The target is an SCP-2 sterol transfer family protein from Larsenimonas. Its site is mostly helical, with an adjoining loop, and mixes arginines with hydrophobic side chains.

Target sequence: MKLRFVLWMLGQLLKRAWRRQPEFRDAVAEKGPLHFGIGLEDLSVARHYHLHADGVEAGEGLPISTQLELRFRDADAAVAFLKRPSPRHFREALMSHRLRVVGDVARLDTLQALLRYLRR

Starting antibody Fv: VH: QVQLKQSGAELMKPGASVKISCKATGYRGTFNDLEWVKQRPGHGLEWIGEIDMFFFDTNYNEKFKGKATLTADTSSNTAYMQLSSLTSEDSAVYYCARRHWHVDPDGDPRDKYFWGQGTSVTVSS VL: DIQLTQSPASLSASVGETVTITCRASGNIENRMAWYQQKQGKSPQLLVYNMRYLADGVPSRFSGSGSGTQYSLKINSLQPEDFGNYYCQHEDIDYVTFGGGTKLELK

Here is the predicted structure of the unmutated complex.
Amino acid sequence: MKLRFVLWMLGQLLKRAWRRQPEFRDAVAEKGPLHFGIGLEDLSVARHYHLHADGVEAGEGLPISTQLELRFRDADAAVAFLKRPSPRHFREALMSHRLRVVGDVARLDTLQALLRYLRR
Amino acid sequence: QVQLKQSGAELMKPGASVKISCKATGYRGTFNDLEWVKQRPGHGLEWIGEIDMFFFDTNYNEKFKGKATLTADTSSNTAYMQLSSLTSEDSAVYYCARRHWHVDPDGDPRDKYFWGQGTSVTVSS
Amino acid sequence: DIQLTQSPASLSASVGETVTITCRASGNIENRMAWYQQKQGKSPQLLVYNMRYLADGVPSRFSGSGSGTQYSLKINSLQPEDFGNYYCQHEDIDYVTFGGGTKLELK
């Protein structure tokens, strides 16, 4: 339940950044498009996000078109990381196997660059 | 190639403050942390703390809380460490170090470490 | 917090010998051990991370091993450039600890 809200909120923050930050729109146009997803390993909770030149879409699940997925072992691991997704916390989650990256790992640089705009 | 260039040697009086810089060049976007390490002759390496370049969150070794302050400026790609209330115990070489890492195709972190050349701080007694 | 006890503090050896440096942790660190080399007047350089992986450019004569609380760095067939100081390091999410160091000298 808590994870569903956090993933929904992420979608809202991305849409808000798109509407309010010209620099975010420019970054998405330059570095995107990016279609990524976040969820649990069993996919019981998952959302995807599509960042592109014309906007931001978000939805439930992880469709086949998703380029990059962050899959968490359990909801507590996911919420703990998503509260403060620093490089150190990301690396620790990978090393402890609380997080697994699936898909095109080269897109992680793009994801990091675009998420920084959510810091305000 | 990533290079870390630190500011030059400092000769300081007791009670003063000093600010050491660490500028990265050649960086291309991956995940990284920046750390600071103290080395006095005969005392080995001591970890001072770290600052992440995403949120500018800091973690300090308890020994250095109140002594060291870590900041960063992304526009100049430069990190700073300020040492306050200097004493002779603060005379040392100070290193910045940056872990650059990426996720390999198997999903594992792969680390590269880069160290600055060191900054000598000498506090007159 | 984890404390590291590194031994020996100094070691004399000849070119061509094999040496082992050990590092004991005060608790289980789950292979989160790294090893550094520092030559006189130079900054430290990473040799081994996560207990056994060699950093880029590190010769295969270096190897790390261990588990739980006991870890070792082994240097096979010492070369002249291997003399200097060695440090073990443990990294936790919020804290980094170094061992006391080992000075490796030419006999």

All structures and binding effects described here are computed, and none is measured. Numbering runs sequentially along each chain. Binder residues are marked heavy-chain or light-chain, and unmarked residues belong to the target. The parent is the best design so far and changes only when surpassed.

## Design 1

In heavy-chain Phe55→Tyr/Phe56→Asp/Val103→Phe, the original residues respectively lie against Arg84 to Ser86, graze Arg119, and contact Val105 and Leu108. The variant reduces predicted binding relative to the parent. Heavy-chain Tyr55 hydrogen-bonds to the Pro85 backbone and heavy-chain Phe103 reaches Leu94, but lost packing on Arg84 and Leu108 may outweigh these gains.

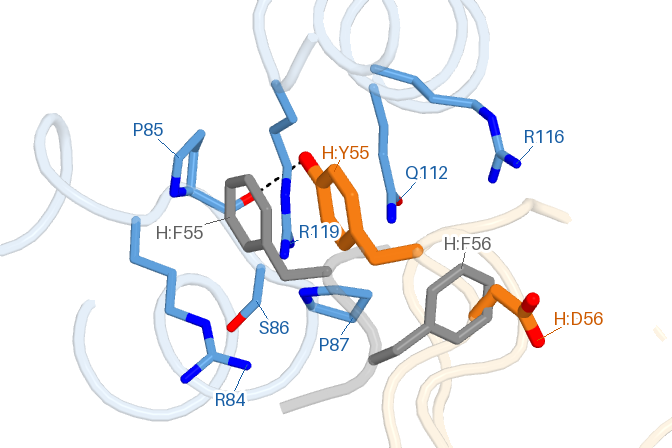
Heavy-chain Phe55→Tyr/Phe56→Asp near Arg84, Pro85 and Arg119, with old side chains gray, new ones orange and target residues blue. Only one of the repeated predictions is pictured each time, with dashes for its possible hydrogen bonds; the text follows the consensus of the predictions, so the two can differ.

## Design 2

Heavy-chain Asp57→Glu/Asp104→Tyr/Gly107→Arg replaces a salt-bridge partner of Arg84 and residues that skim Val105 and Leu94. This design is predicted to perform worse than the parent. The longer heavy-chain Glu57 pairs with Arg119 instead, while the other new residues find no stable partner. Weaker engagement of Arg84 may contribute.

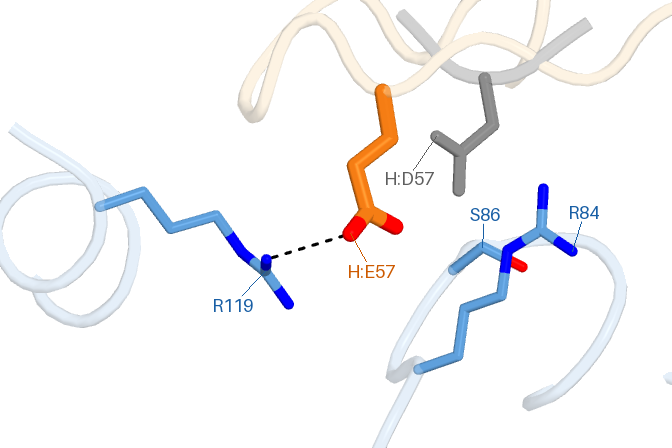
Heavy-chain Asp57→Glu with Arg84, Ser86 and Arg119.

## Design 3

Heavy-chain Pro109→Val alters a CDR-H3 residue resting on Arg91, Leu94 and Met95. The modelled effect on binding is favorable, and this becomes the parent. Valine keeps those contacts, while light-chain Glu91 switches its salt bridge from Arg88 to Arg91. Removing the proline constraint may let the loop settle better.

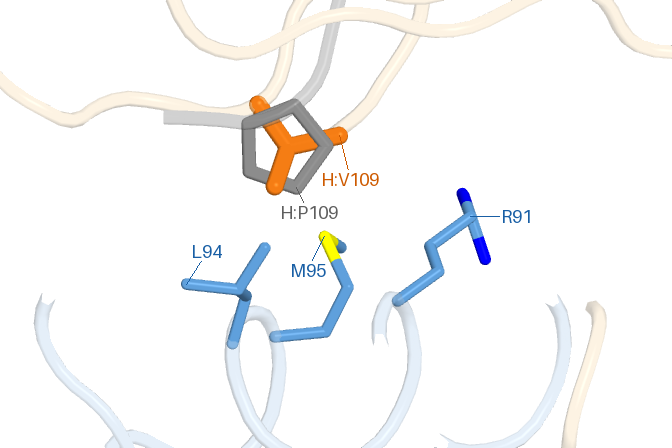
Heavy-chain Pro109→Val with Arg91, Leu94 and Met95.

## Design 4

Light-chain Arg32→Trp replaces a CDR-L1 arginine that pairs with Glu92 but lies near the positive Arg91. Predicted binding falls sharply. Tryptophan touches Glu92 without complementing its charge, suggesting that the salt bridge is worth more than relief from the nearby repulsion.

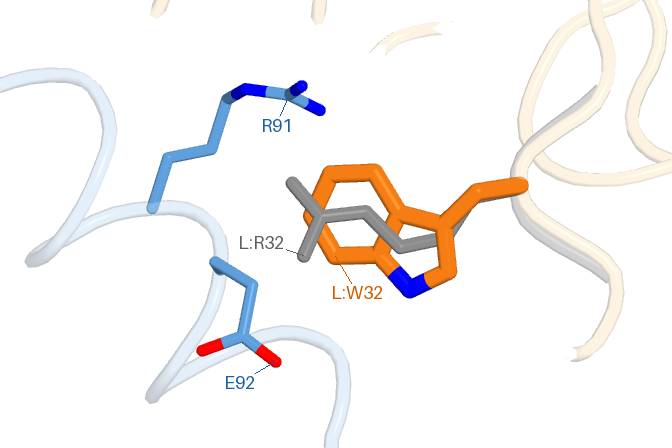
Light-chain Arg32→Trp near Arg91 and Glu92, with the parent overlaid on the new pose.

## Design 5

Heavy-chain Asp52→His changes a CDR-H2 residue in marginal contact with Ser86 and Arg88. The variant is predicted to perform far worse than the parent. It cannot be placed reliably on the target, so contacts offer no explanation, although a small acid plausibly suits these basic surroundings.

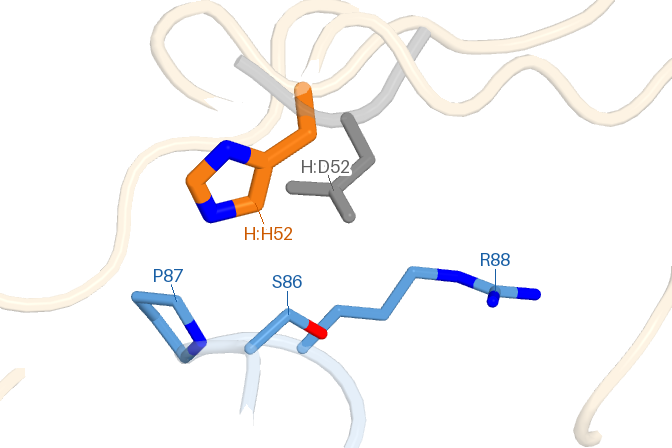
Heavy-chain Asp52→His overlaid on the parent's pose, near Ser86, Pro87 and Arg88.

## Design 6

Heavy-chain Phe55→Trp/light-chain Ile93→Thr changes a ring lying against Arg84 to Ser86 and Arg119, and a CDR-L3 residue contacting Arg88 and Glu92. The computed effect on binding is detrimental. Both positions keep their partners, with tryptophan adding a hydrogen bond to the Pro85 backbone and threonine touching His89, so the contacts do not explain the decline.

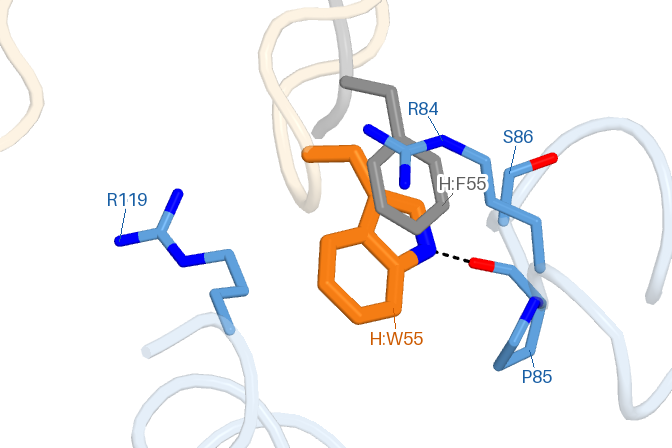
Heavy-chain Phe55→Trp with Arg84, Pro85, Ser86 and Arg119.

## Design 7

Heavy-chain Gly29→Lys/Phe55→Trp with light-chain Tyr95→Gly combines the same ring replacement with edits at two positions lacking stable target contact. Predicted binding improves, and all three edits carry forward. Tryptophan again bonds to the Pro85 backbone, while the other two remain uninvolved. That bond may help, but it also appears in design 6, so the gain belongs to the combination.

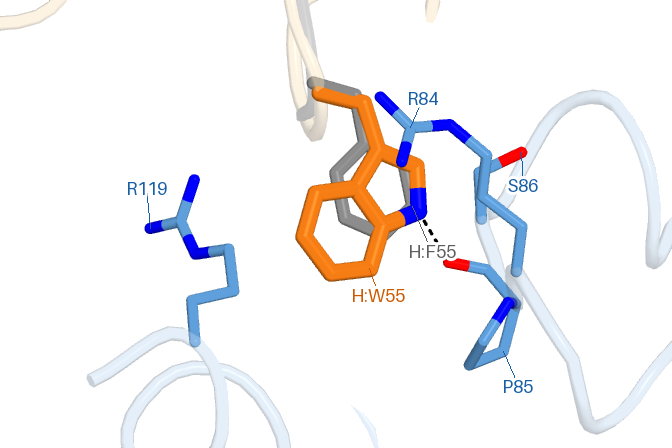
Heavy-chain Phe55→Trp beside Arg84 to Ser86 and Arg119.

## Design 8

In heavy-chain Met53→Phe/Asp111→Trp with light-chain Ile93→Val, the original methionine grazes Arg116 and Arg119, the aspartate pairs with Arg91, and the isoleucine contacts Arg88, His89 and Glu92. The design is expected to bind far more weakly than the parent. Valine stays engaged, but neither aromatic finds a lasting contact. Losing the aspartate's salt bridge is a likely contributor.

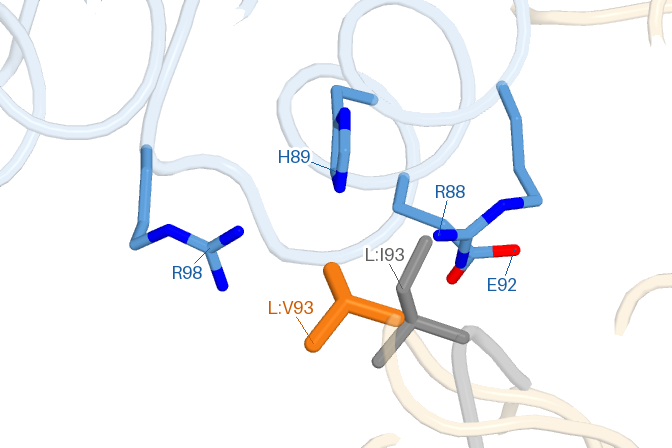
Light-chain Ile93→Val with Arg88, His89 and Glu92.

## Design 9

Heavy-chain Asp33→Gln/Trp101→Tyr replaces an acid against Arg88 and a CDR-H3 ring spanning Pro87, Phe90, Arg91 and Leu94. The predicted effect on binding is strongly detrimental. Glutamine moves to Pro87, and tyrosine reaches only Pro87 and Arg91. Reduced hydrophobic coverage and the missing charge may both matter.

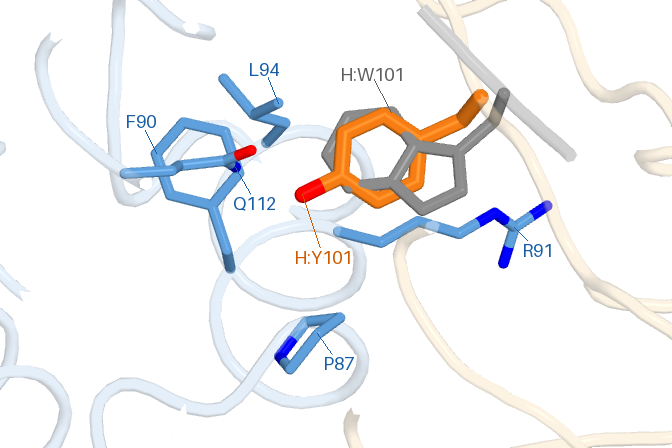
Heavy-chain Trp101→Tyr with Pro87, Phe90, Arg91 and Leu94.

## Design 10

Heavy-chain Asn59→Gln/Trp101→Gln with light-chain Ile93→Arg changes a residue skimming Arg88, the same broad ring, and the isoleucine against Arg88, His89 and Glu92. These edits greatly reduce modelled binding. The new arginine hydrogen-bonds to the Ala80 backbone, but heavy-chain Gln101 retains only Arg91, again suggesting a cost for lost hydrophobic packing.

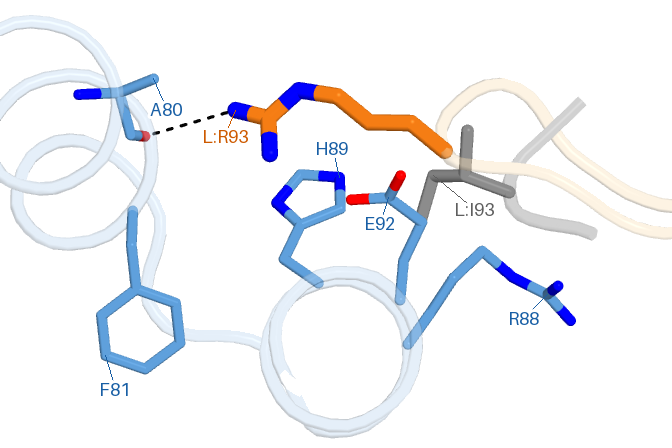
Light-chain Ile93→Arg with Ala80, His89 and Glu92.

## Design 11

Heavy-chain Asp104→Glu/light-chain Arg32→Pro alters an acid grazing Val105 and the arginine that pairs with Glu92 and touches Met95. In the prediction, the variant performs far worse than the parent. Glutamate remains peripheral, and proline keeps only Met95. As in design 4, the broken Glu92 salt bridge is a plausible cause.

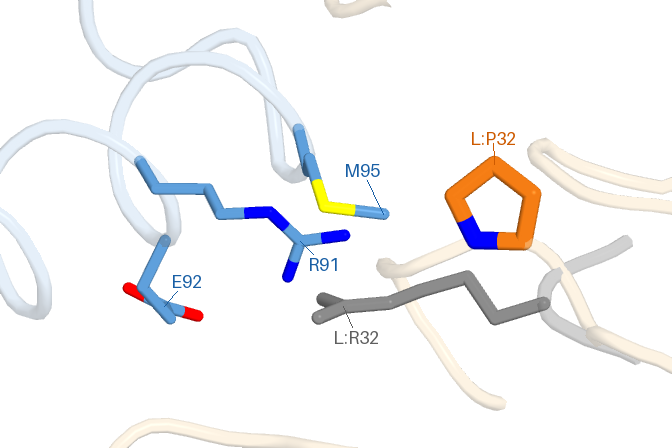
Light-chain Arg32→Pro with Arg91, Glu92 and Met95.

## Design 12

Heavy-chain Thr30→Ile/Leu34→Phe changes two CDR-H1 residues, one brushing Arg116 and the other without stable target contact. The effect on predicted binding is favorable, and both edits are kept. Neither new residue holds the target, but heavy-chain Phe31 now meets Arg116 and heavy-chain Asp33 forms a salt bridge with Arg88, suggesting an indirect adjustment of the loop.

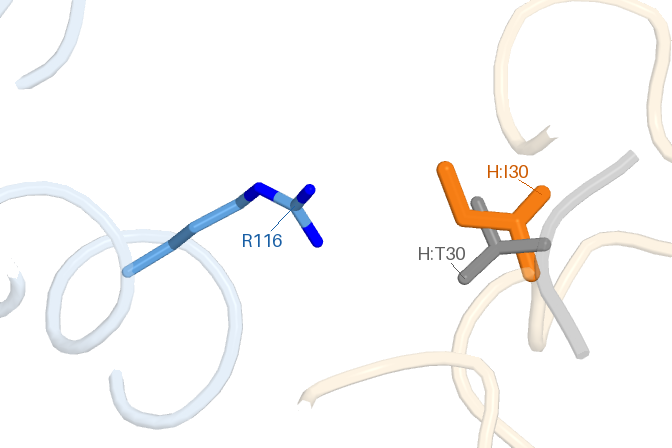
Heavy-chain Thr30→Ile with Arg116.

## Design 13

Heavy-chain Phe54→Pro/Arg99→Ile with light-chain Met51→Ala replaces a ring covering Pro85 to Pro87 and Arg116, an arginine against Arg91, and a methionine with no stable partner. Computed binding drops steeply. The pose shifts, proline makes only a backbone hydrogen bond to Arg116, and isoleucine scarcely reaches Arg91. Lost aromatic packing probably contributes.

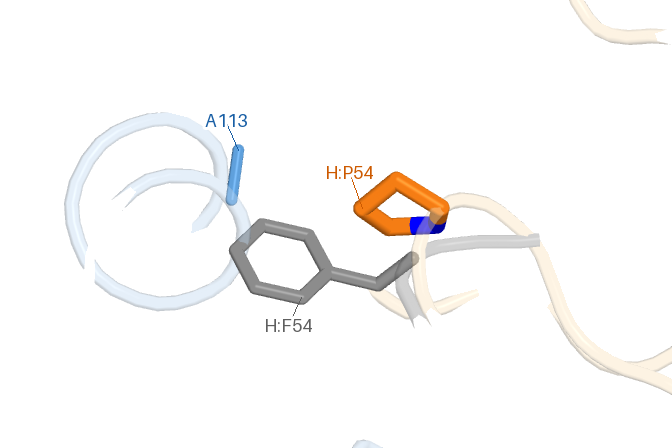
Heavy-chain Phe54→Pro near Ala113, with the parent overlaid on the new pose.

## Design 14

Heavy-chain Arg99→Ile/Trp101→Leu changes two neighbors of Arg91, with the tryptophan also covering Pro87, Phe90 and Leu94. The variant is predicted to bind much less well than the parent. Both new residues touch Arg91, but leucine misses Pro87 and Leu94, suggesting that this position needs size as well as hydrophobicity.

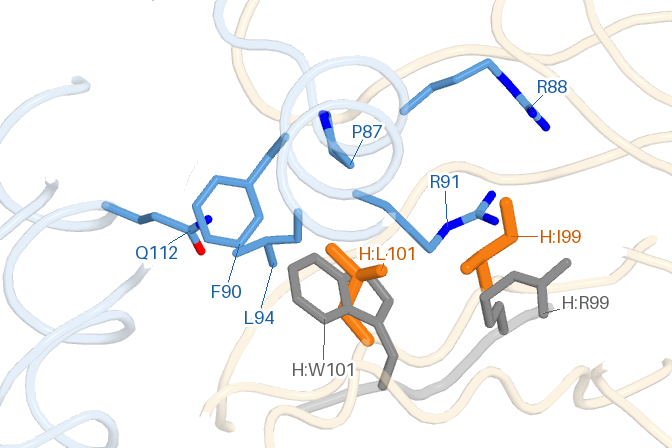
Heavy-chain Arg99→Ile/Trp101→Leu with Pro87, Phe90, Arg91 and Leu94.

## Design 15

Heavy-chain Arg99→Ile, alone this time, removes a positive side chain lying against the like-charged Arg91. The modelled effect on binding is detrimental. Isoleucine makes no lasting contact, so the arginine's packing or its support of the loop may outweigh the repulsion. The larger losses in designs 13 and 14 probably involve their other edits.

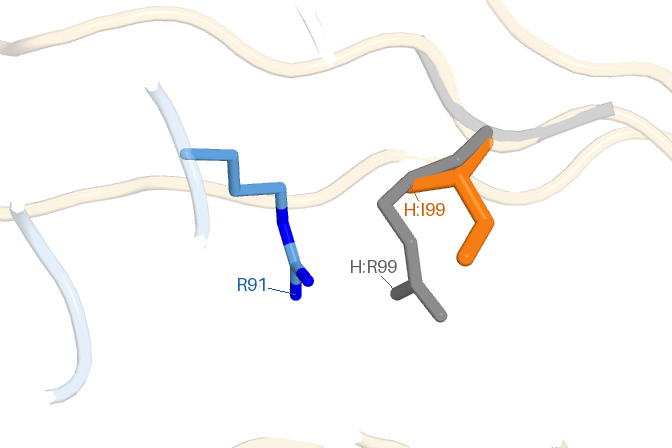
Heavy-chain Arg99→Ile with Arg91.

## Design 16

Heavy-chain Arg99→Ile/Val103→Phe/Asp111→Glu alters both a neighbor and a salt-bridge partner of Arg91, plus the valine on Val105 and Leu108. The variant greatly reduces predicted binding. Isoleucine touches Arg91 and phenylalanine adds Leu94 and Val101, but glutamate forms no salt bridge, and heavy-chain Asp33 loses Arg88. Extra packing apparently cannot replace well-placed charges.

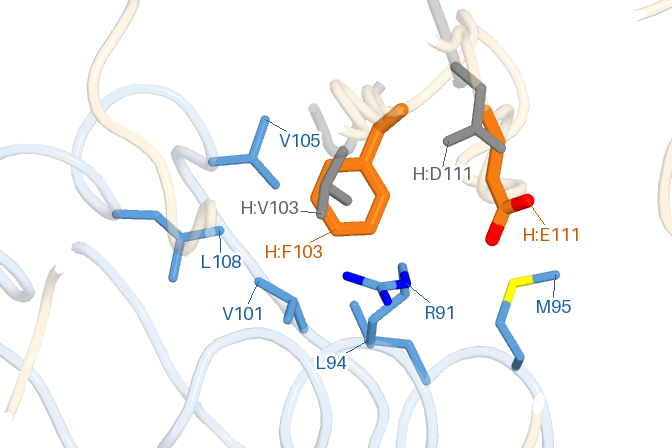
Heavy-chain Val103→Phe/Asp111→Glu with Arg91, Leu94, Val105 and Leu108.

## Design 17

Heavy-chain Asp52→His/Phe54→Pro replaces the acid skimming Ser86 and the ring over Pro85 to Pro87 and Arg116. This design is predicted to perform far worse than the parent. The pose shifts, with histidine meeting Pro87 and proline disengaged. Either edit could be responsible, given designs 5 and 13.

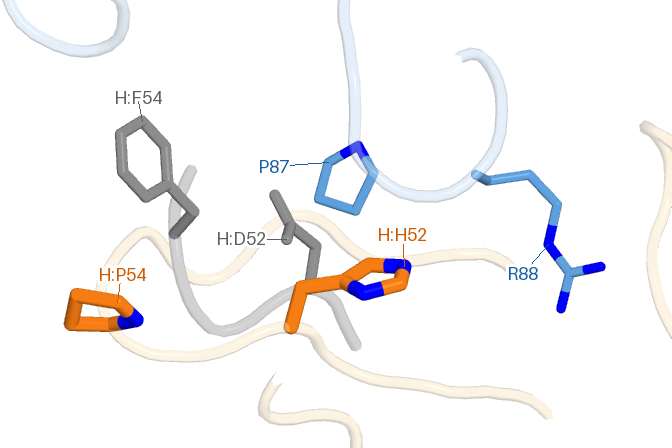
Heavy-chain Asp52→His/Phe54→Pro near Pro87 and Arg88, with the parent overlaid on the new pose.

## The resulting interface

Design 12 is the best overall, with predicted binding far better than that of the starting antibody. It carries heavy-chain Gly29→Lys/Thr30→Ile/Leu34→Phe/Phe55→Trp/Pro109→Val and light-chain Tyr95→Gly. In its modelled complex, heavy-chain Lys29 also forms a salt bridge with Asp109.

Final sequence: VH: QVQLKQSGAELMKPGASVKISCKATGYRKIFNDFEWVKQRPGHGLEWIGEIDMFWFDTNYNEKFKGKATLTADTSSNTAYMQLSSLTSEDSAVYYCARRHWHVDPDGDVRDKYFWGQGTSVTVSS VL: DIQLTQSPASLSASVGETVTITCRASGNIENRMAWYQQKQGKSPQLLVYNMRYLADGVPSRFSGSGSGTQYSLKINSLQPEDFGNYYCQHEDIDGVTFGGGTKLELK

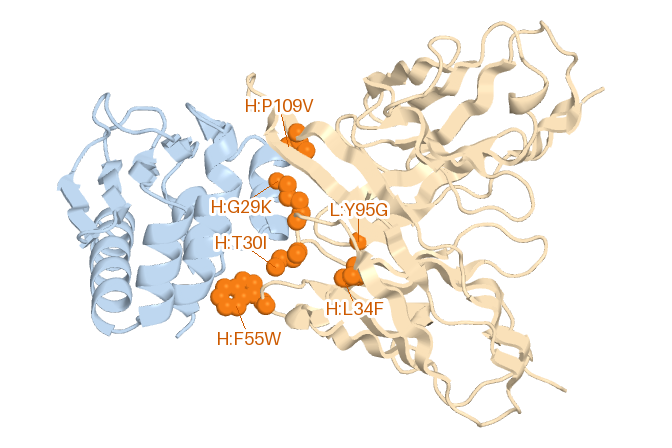
The final complex, with the target pale blue, the binder pale orange and side chains that differ from the start as orange spheres.

The predictions favor large aromatics supported by smaller hydrophobic residues. Heavy-chain Trp101 covers Pro87, Phe90, Arg91 and Leu94, while heavy-chain Phe54 and Trp55 cover the adjoining loop. Valines at heavy-chain positions 103 and 109 suit the surfaces around Val105 and Met95.

They also favor precisely placed charges: heavy-chain Asp33 and Glu50 for Arg88, heavy-chain Asp57 for Arg84, heavy-chain Asp111 and light-chain Glu91 for Arg91, and light-chain Arg32 for Glu92.

Single edits argue for keeping light-chain Arg32 and heavy-chain Asp52 and Arg99, even where a contact looks marginal or repulsive. Combined edits argue, less directly, against shrinking heavy-chain Trp101, putting proline at heavy-chain position 54, enlarging heavy-chain Val103, or lengthening acids that already reach their arginine partners.